The target is a bacterial YCII-related domain-containing protein.

Target sequence: MFIIDLKYIVPLEQLDEHMAAHVKYLDKYYKADVFIMSGRKVPRTGGIILAQADSKEILEKIIADDPFHQHKLAKFTITEFIASQSHPDLKGLIR

Starting antibody Fv, numbered sequentially along each chain: VH: QVQLVQSGAEVKKPGSSVKVSCKASGYSITDDFTHWVRQAPGQGLEWIGWILPKHGLTEYNEKFKGKATITADESTNTAYMELSSLRSEDTAVYYCARDDFDSWLDYWGQGTLVTVSS VL: DIQMTQSPSTLSASVGDRVTITCRSSQSFLSSNGGNNLEWYQQKPGKAPKLLIYKVSNLQSGVPARFSGSGSGTEFTLTISSLQPDDFATYYCFQASRRGKTFGQGTKVEVK

All structures and binding effects described here were predicted by computation, not measured in a laboratory.

## Trial 1: heavy-chain 100

Heavy-chain D100G was predicted to bind better and became the current lead. In CDR-H3, Asp100 had hydrogen-bonded to target Lys31 through its backbone, and glycine did the same. Glycine may have let the loop settle more comfortably, but the contacts did not explain the gain.

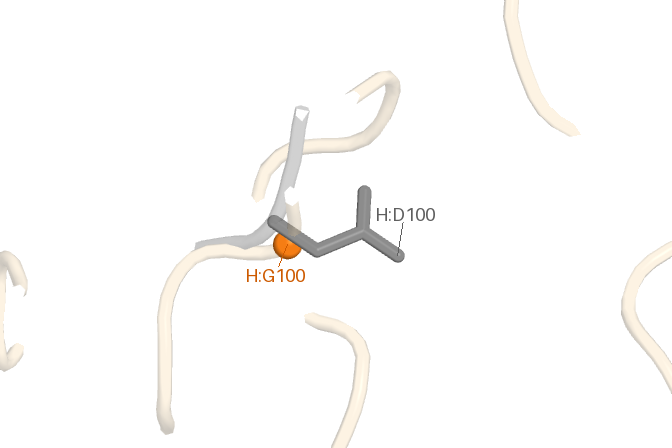
Heavy-chain D100G, with the old side chain in gray and the new in orange; target residues, blue in these close-ups, are too distant to appear here. Each close-up shows one of several predicted models, with close polar atoms joined by dashes; the text goes by what most predictions agree on, which may be fewer bonds.

## Trial 2: heavy-chain 102

Heavy-chain D102E was predicted to be harmless but no help, so it was not kept. Neither acid made steady contact with the target from this CDR-H3 position, which probably explains why the extra length mattered so little.

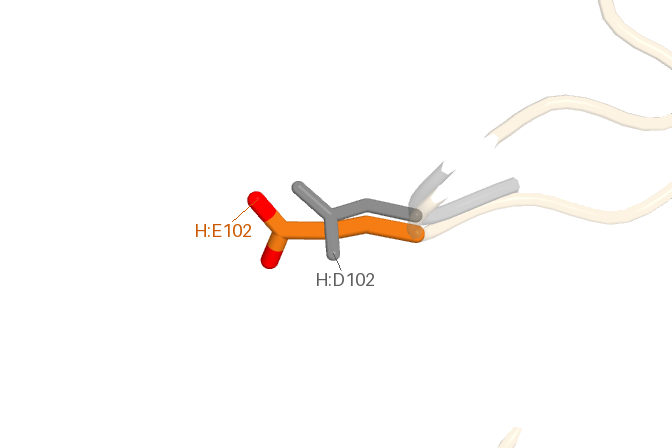
Heavy-chain D102E, with no target residue near enough to draw.

## Trial 3: heavy-chain 31, 57 and 100

With heavy-chain D31Y, L57H and G100E, predicted affinity fell sharply. The variant had no reliable modelled pose, so its contacts could not be read. In the current lead, heavy-chain Asp31 formed a salt bridge with target Lys28, which tyrosine could not supply, and heavy-chain Leu57 grazed a largely hydrophobic patch including target Val34, Ile58 and Ile62. Either change, or the side chain added at position 100, could have contributed.

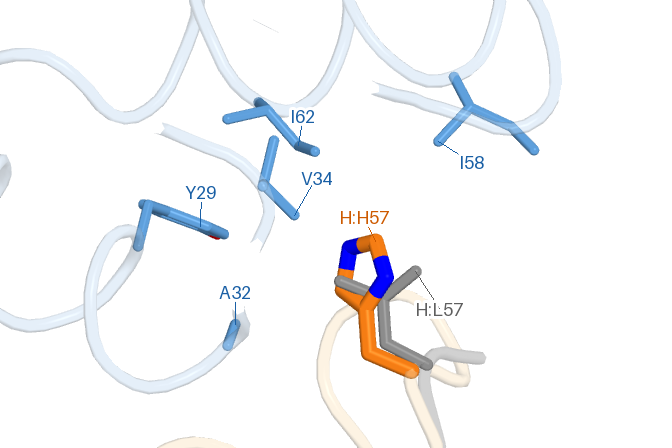
Heavy-chain L57H beside target Tyr29, Ala32, Val34, Ile58 and Ile62.

## Trial 4: heavy-chain 103

Heavy-chain S103T left predicted affinity about the same, and the current lead stood. Serine and threonine both hydrogen-bonded to target Lys31 through the CDR-H3 backbone, a contact apparently indifferent to the added methyl group.

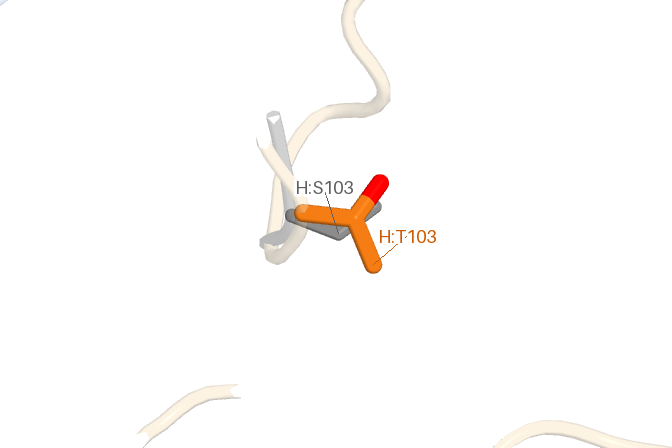
Heavy-chain S103T, with no target residue within drawing range.

## Trial 5: heavy-chain 57, 101 and 103, light-chain 98

Heavy-chain L57H, F101I and S103R with light-chain R98K were predicted to bind worse. Light-chain Lys98 kept the salt bridge to target Asp33 but lost arginine's hydrogen bond to the target Leu93 backbone, perhaps because an amine spans fewer partners than a guanidinium. On the heavy chain, Ile101 rested on target Lys28 and gained a backbone bond to target Lys31, whereas phenylalanine had lain against target Lys24. Heavy-chain His57 remained a glancing contact, and Arg103 kept its backbone bond.

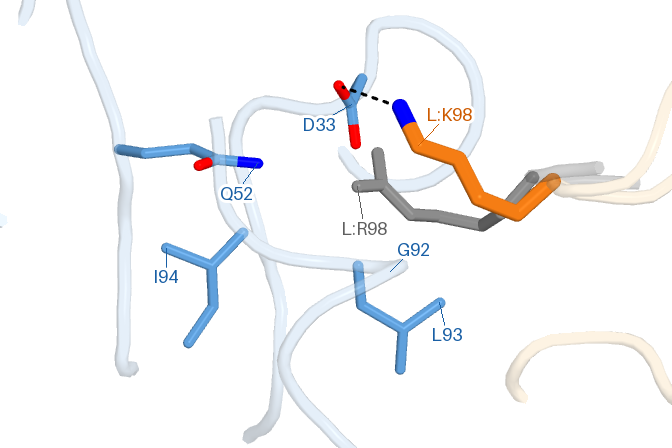
Light-chain R98K with target Asp33, Gln52, Gly92, Leu93 and Ile94.

## Trial 6: heavy-chain 33, 52, 54 and 101

Heavy-chain F33Q, L52D, K54R and F101E were predicted to be very harmful, and no dependable pose emerged. Heavy-chain Phe33, Leu52 and Phe101 had covered target Lys24, Lys28, Lys31 and Ala32. Lysine offers a long hydrocarbon stem as well as a charge, so polar replacements plausibly sacrificed useful packing. Whether heavy-chain Arg54 could preserve the salt bridge to target Asp65 remained unknown.

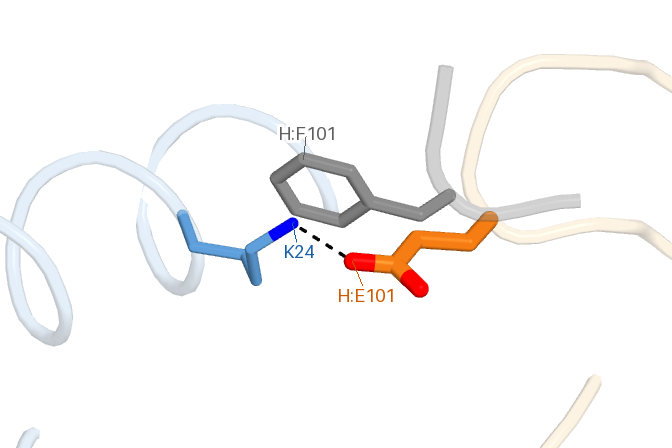
Heavy-chain F101E near target Lys24.

## Trial 7: heavy-chain 55, 99, 102 and 103

Predicted affinity rose with heavy-chain H55V, D99G, D102E and S103T, and all were carried into the current lead. In CDR-H2, Val55 gave up histidine's hydrogen bonds to target Tyr29 and Asp65 but still packed against target Tyr29, Lys61 and Ile62, a surface that plausibly suits a nonpolar group. In CDR-H3, Glu102 gained a backbone bond to target Asp27, Phe101 also settled against that residue, and Thr103 kept its bond to target Lys31.

Salt bridges from heavy-chain Asp99 to target Lys31 and from heavy-chain Asp31 to target Lys28 disappeared, so neither seemed essential. D102E and S103T had each been neutral alone, which pointed toward H55V, D99G or an effect of the combination.

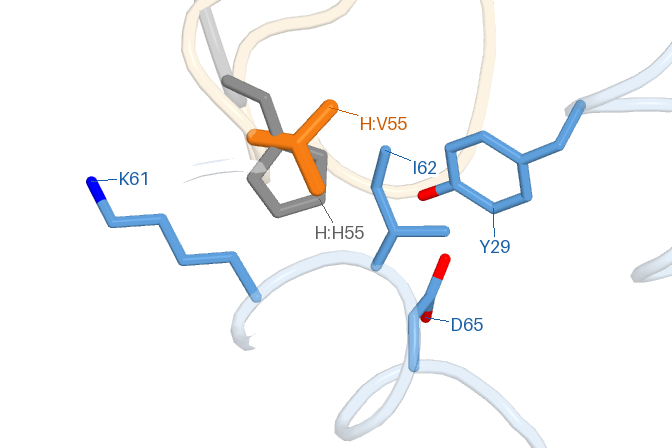
Heavy-chain H55V among target Tyr29, Lys61, Ile62 and Asp65.

## Trial 8: heavy-chain 31, 55, 57 and 101

The variant carrying heavy-chain D31S, V55N, L57V and F101I was predicted to bind much worse. Heavy-chain Phe101 had spread across target Val23, Lys24 and Asp27, whereas isoleucine merely brushed target Lys31, and the neighbouring Glu102 lost its backbone bond. Losing that broad ring is a plausible cause, since the other sites kept contact. Heavy-chain Ser31 retained its backbone bond to target Lys28, Asn55 added a hydrogen bond to target Tyr29, and Val57 met target Ile62 instead of Ile58.

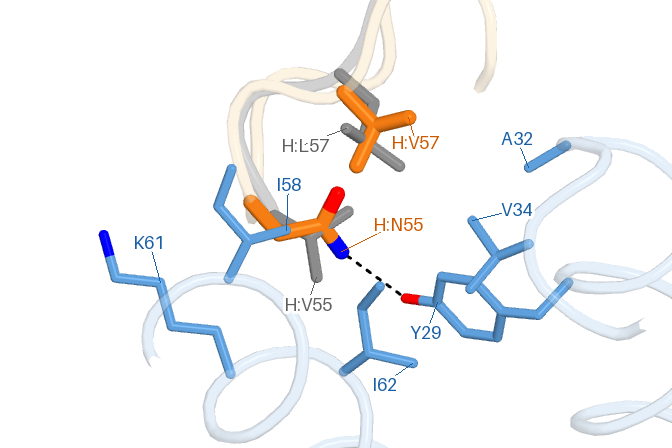
Heavy-chain V55N and L57V with target Tyr29, Ala32, Val34, Ile58, Lys61 and Ile62.

## Trial 9: heavy-chain 55, 100 and 102, light-chain 98

Heavy-chain V55T, G100S and E102I plus light-chain R98L brought a large fall in predicted affinity. Light-chain Leu98 packed against target Asp33 and Leu93 but could not donate arginine's hydrogen bonds to the backbone of target Gly92 and Leu93. Heavy-chain Thr55 no longer packed on target Lys61 and Ile62. Heavy-chain Ser100 kept its backbone bond, but Phe101 and Ile102 both lost hold of target Asp27, and heavy-chain Asp31 came close to the like-charged target Asp65. The damage was too widespread to assign to one edit.

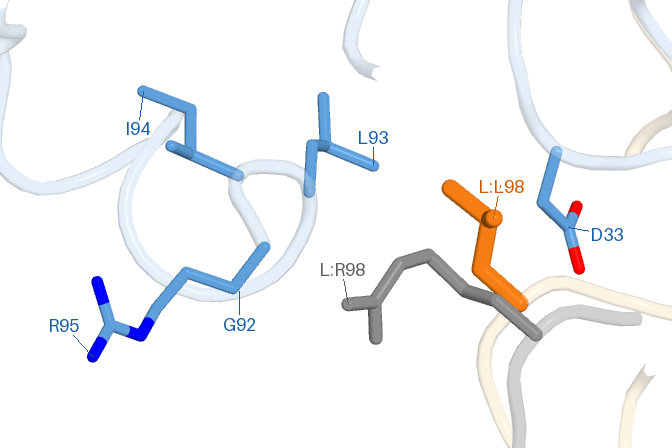
Light-chain R98L with target Asp33, Gly92, Leu93, Ile94 and Arg95.

## Trial 10: heavy-chain 100

The reversion heavy-chain G100D was predicted to make little difference, and glycine stayed. The backbone bond to target Lys31 persisted, although heavy-chain Phe101 and Glu102 lost their contacts with target Asp27. Those contacts therefore seemed dispensable here, and glycine's earlier advantage appeared to depend on the surrounding sequence.

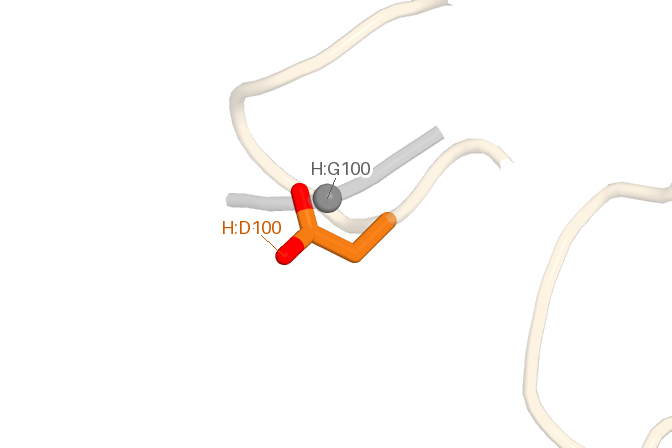
Heavy-chain G100D, with no target residue close enough to show.

## Trial 11: heavy-chain 33, 52, 55 and 100

Together, heavy-chain F33Y, L52H, V55S and G100P were predicted to bind far worse, with no trustworthy pose. The first three added polarity where the current lead laid nonpolar side chains against target Lys28, Tyr29, Ala32 and Ile62. Proline restricts the backbone and lacks an amide hydrogen, so it may also have disturbed the CDR-H3 segment that held target Lys31.

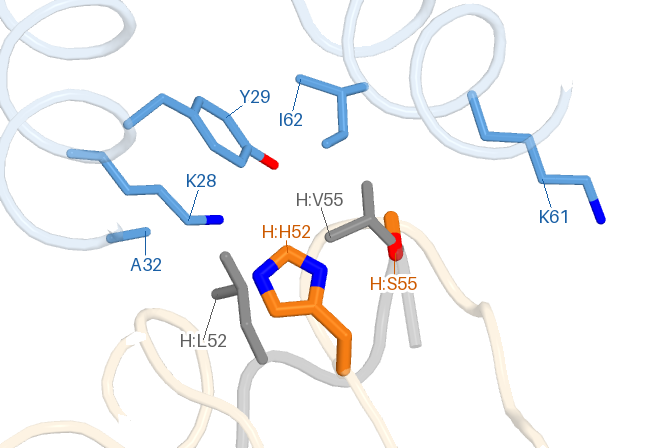
Heavy-chain V55S and L52H with target Lys28, Tyr29, Ala32, Lys61 and Ile62.

## Trial 12: heavy-chain 33, 103 and 104, light-chain 32

Predicted affinity dropped steeply with heavy-chain F33Y, T103S and W104F and light-chain S32D. The contacts did little to explain it. Heavy-chain Tyr33 kept its packing and added hydrogen bonds to the backbone of target Lys28 and Ala32, heavy-chain Ser103 and Phe104 still engaged target Lys31, and light-chain Asp32 still touched target Tyr30. Light-chain Arg98 did lose its bond to target Gly92. A smaller ring at 104, or the cost of burying a new hydroxyl or charge, may have mattered.

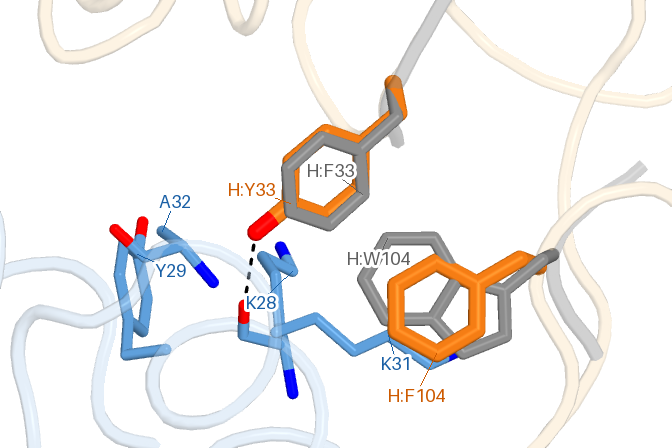
Heavy-chain F33Y and W104F with target Lys28, Tyr29, Lys31 and Ala32.

## Trial 13: light-chain 31, 33 and 35

Light-chain S31D, N33R and G35Y were predicted to be helpful and joined the current lead. None of these CDR-L1 positions had made steady contact before. Light-chain Arg33 now formed a salt bridge with target Asp27 and lay against target Tyr30, a natural fit for a long, flat-ended cation. Light-chain Asp31 only skimmed target Leu93, and Tyr35 made no lasting contact.

Light-chain Ser32 also moved from target Tyr30 to pack against target Ile36 and Leu93 and hydrogen-bond to the Ile36 backbone, while light-chain Arg98 lost its bond to the Leu93 backbone. Arginine at 33 was the most visible contributor, but its neighbours may have helped reshape the loop.

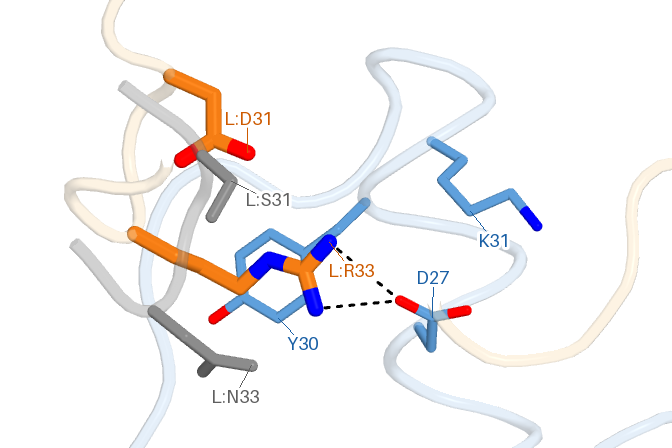
Light-chain N33R and S31D with target Asp27, Tyr30 and Lys31.

## Trial 14: heavy-chain 31 and 52, light-chain 30 and 98

Heavy-chain D31E and L52V, combined with light-chain L30I and R98E, were predicted to be harmful. Light-chain Glu98 replaced a salt bridge to target Asp33 with a likely repulsion, and the contacts with target Gly92 and Leu93 went too. The shorter heavy-chain Val52 scarcely reached target Lys28, while heavy-chain Lys54 and Leu57 let go of target Asp65 and Ile58, respectively. Heavy-chain Glu31 kept its backbone bond, and light-chain position 30 remained out of steady contact.

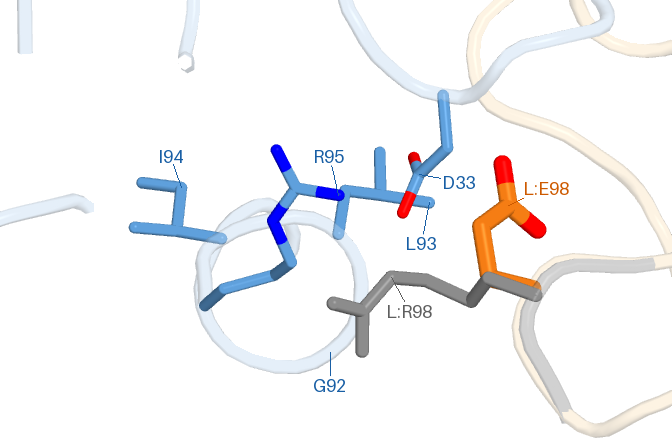
Light-chain R98E with target Asp33, Gly92, Leu93, Ile94 and Arg95.

## Trial 15: heavy-chain 33, 50, 55 and 100

With heavy-chain F33E, W50V, V55K and G100V, the antibody was predicted to bind much worse and could not be placed with confidence. The edits removed the heavy-chain Phe33 and Trp50 rings that had covered target Ala32, and put a positive charge where heavy-chain Val55 had touched target Lys61. Lost packing and repulsion are plausible causes, as is a stiffer CDR-H3, but they could not be separated.

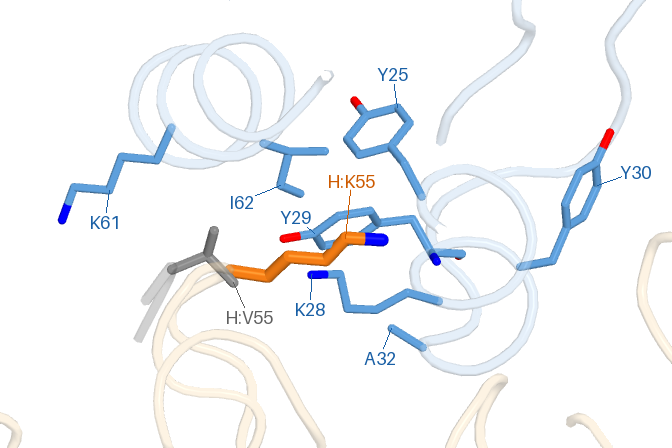
Heavy-chain V55K, laid onto the earlier design's pose, with target Tyr25, Lys28, Tyr29, Tyr30, Ala32, Lys61 and Ile62.

## Trial 16: heavy-chain 103, light-chain 30 and 32

Heavy-chain T103D with light-chain L30I and S32G lowered predicted affinity greatly. Light-chain Gly32 lost serine's hydrogen bond and packing at target Ile36 and its contact with target Leu93, leaving only a faint touch on target Tyr30. Heavy-chain Asp103 kept the backbone bond to target Lys31, but heavy-chain Phe101 slipped off target Val23 and Glu102 off target Asp27. Light-chain Ile30 stayed clear of the target. Both loops seemed to loosen, so neither could take the blame alone.

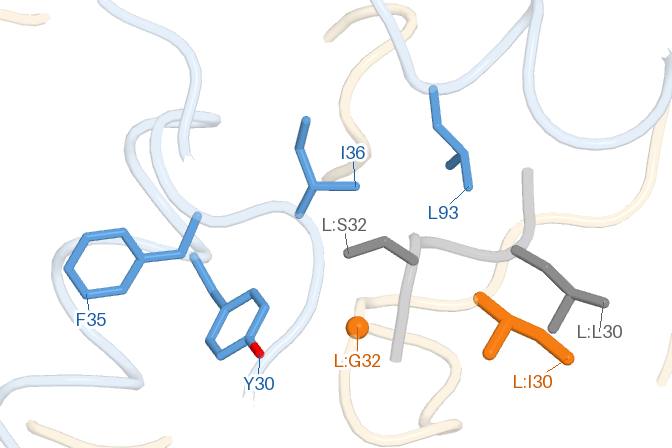
Light-chain S32G and L30I with target Tyr30, Phe35, Ile36 and Leu93.

## What this target wants

The best design came from trial 13 and was predicted to bind far better than the start, with a confidently modelled interface. It carried heavy-chain H55V, D99G, D100G, D102E and S103T, and light-chain S31D, N33R and G35Y.

Final sequence: VH: QVQLVQSGAEVKKPGSSVKVSCKASGYSITDDFTHWVRQAPGQGLEWIGWILPKVGLTEYNEKFKGKATITADESTNTAYMELSSLRSEDTAVYYCARGGFETWLDYWGQGTLVTVSS VL: DIQMTQSPSTLSASVGDRVTITCRSSQSFLDSRGYNNLEWYQQKPGKAPKLLIYKVSNLQSGVPARFSGSGSGTEFTLTISSLQPDDFATYYCFQASRRGKTFGQGTKVEVK

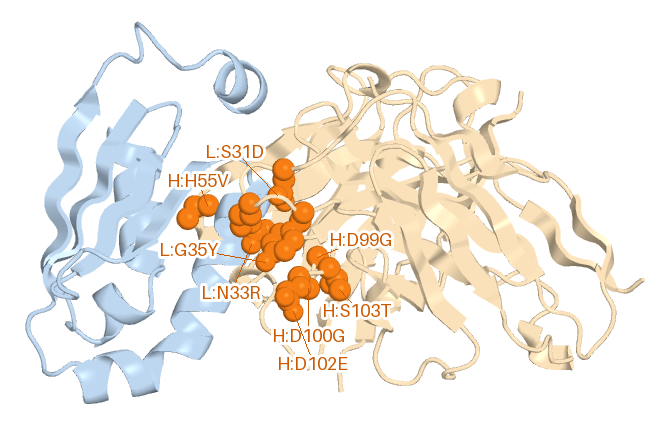
The final complex, with the target in pale blue, the antibody in pale orange and side chains that differ from the start as orange spheres.

The predictions favor nonpolar cover for the target helix spanning Val23 to Ala32: aromatic rings at heavy-chain 33, 50, 101 and 104, and leucine at 52. Beside it, heavy-chain Val55 and Leu57 suit the patch formed by target Tyr29, Ile58, Lys61 and Ile62. Target Lys31 is held by the CDR-H3 backbone at 100 and 103, where glycine or aspartate, and serine or threonine, respectively, are tolerated.

They also favor positive charges facing the target's acids: light-chain Arg33 at Asp27, light-chain Arg98 at Asp33, and heavy-chain Lys54 at Asp65. Light-chain Ser32 supplies a small polar side chain against target Ile36.

The predictions argue against shrinking the aromatic rings or making them polar, replacing light-chain Arg98 or Ser32, and trading nonpolar packing for extra hydrogen bonds. Most of these preferences rest on combined edits, so the overall pattern is firmer than the case for any single residue.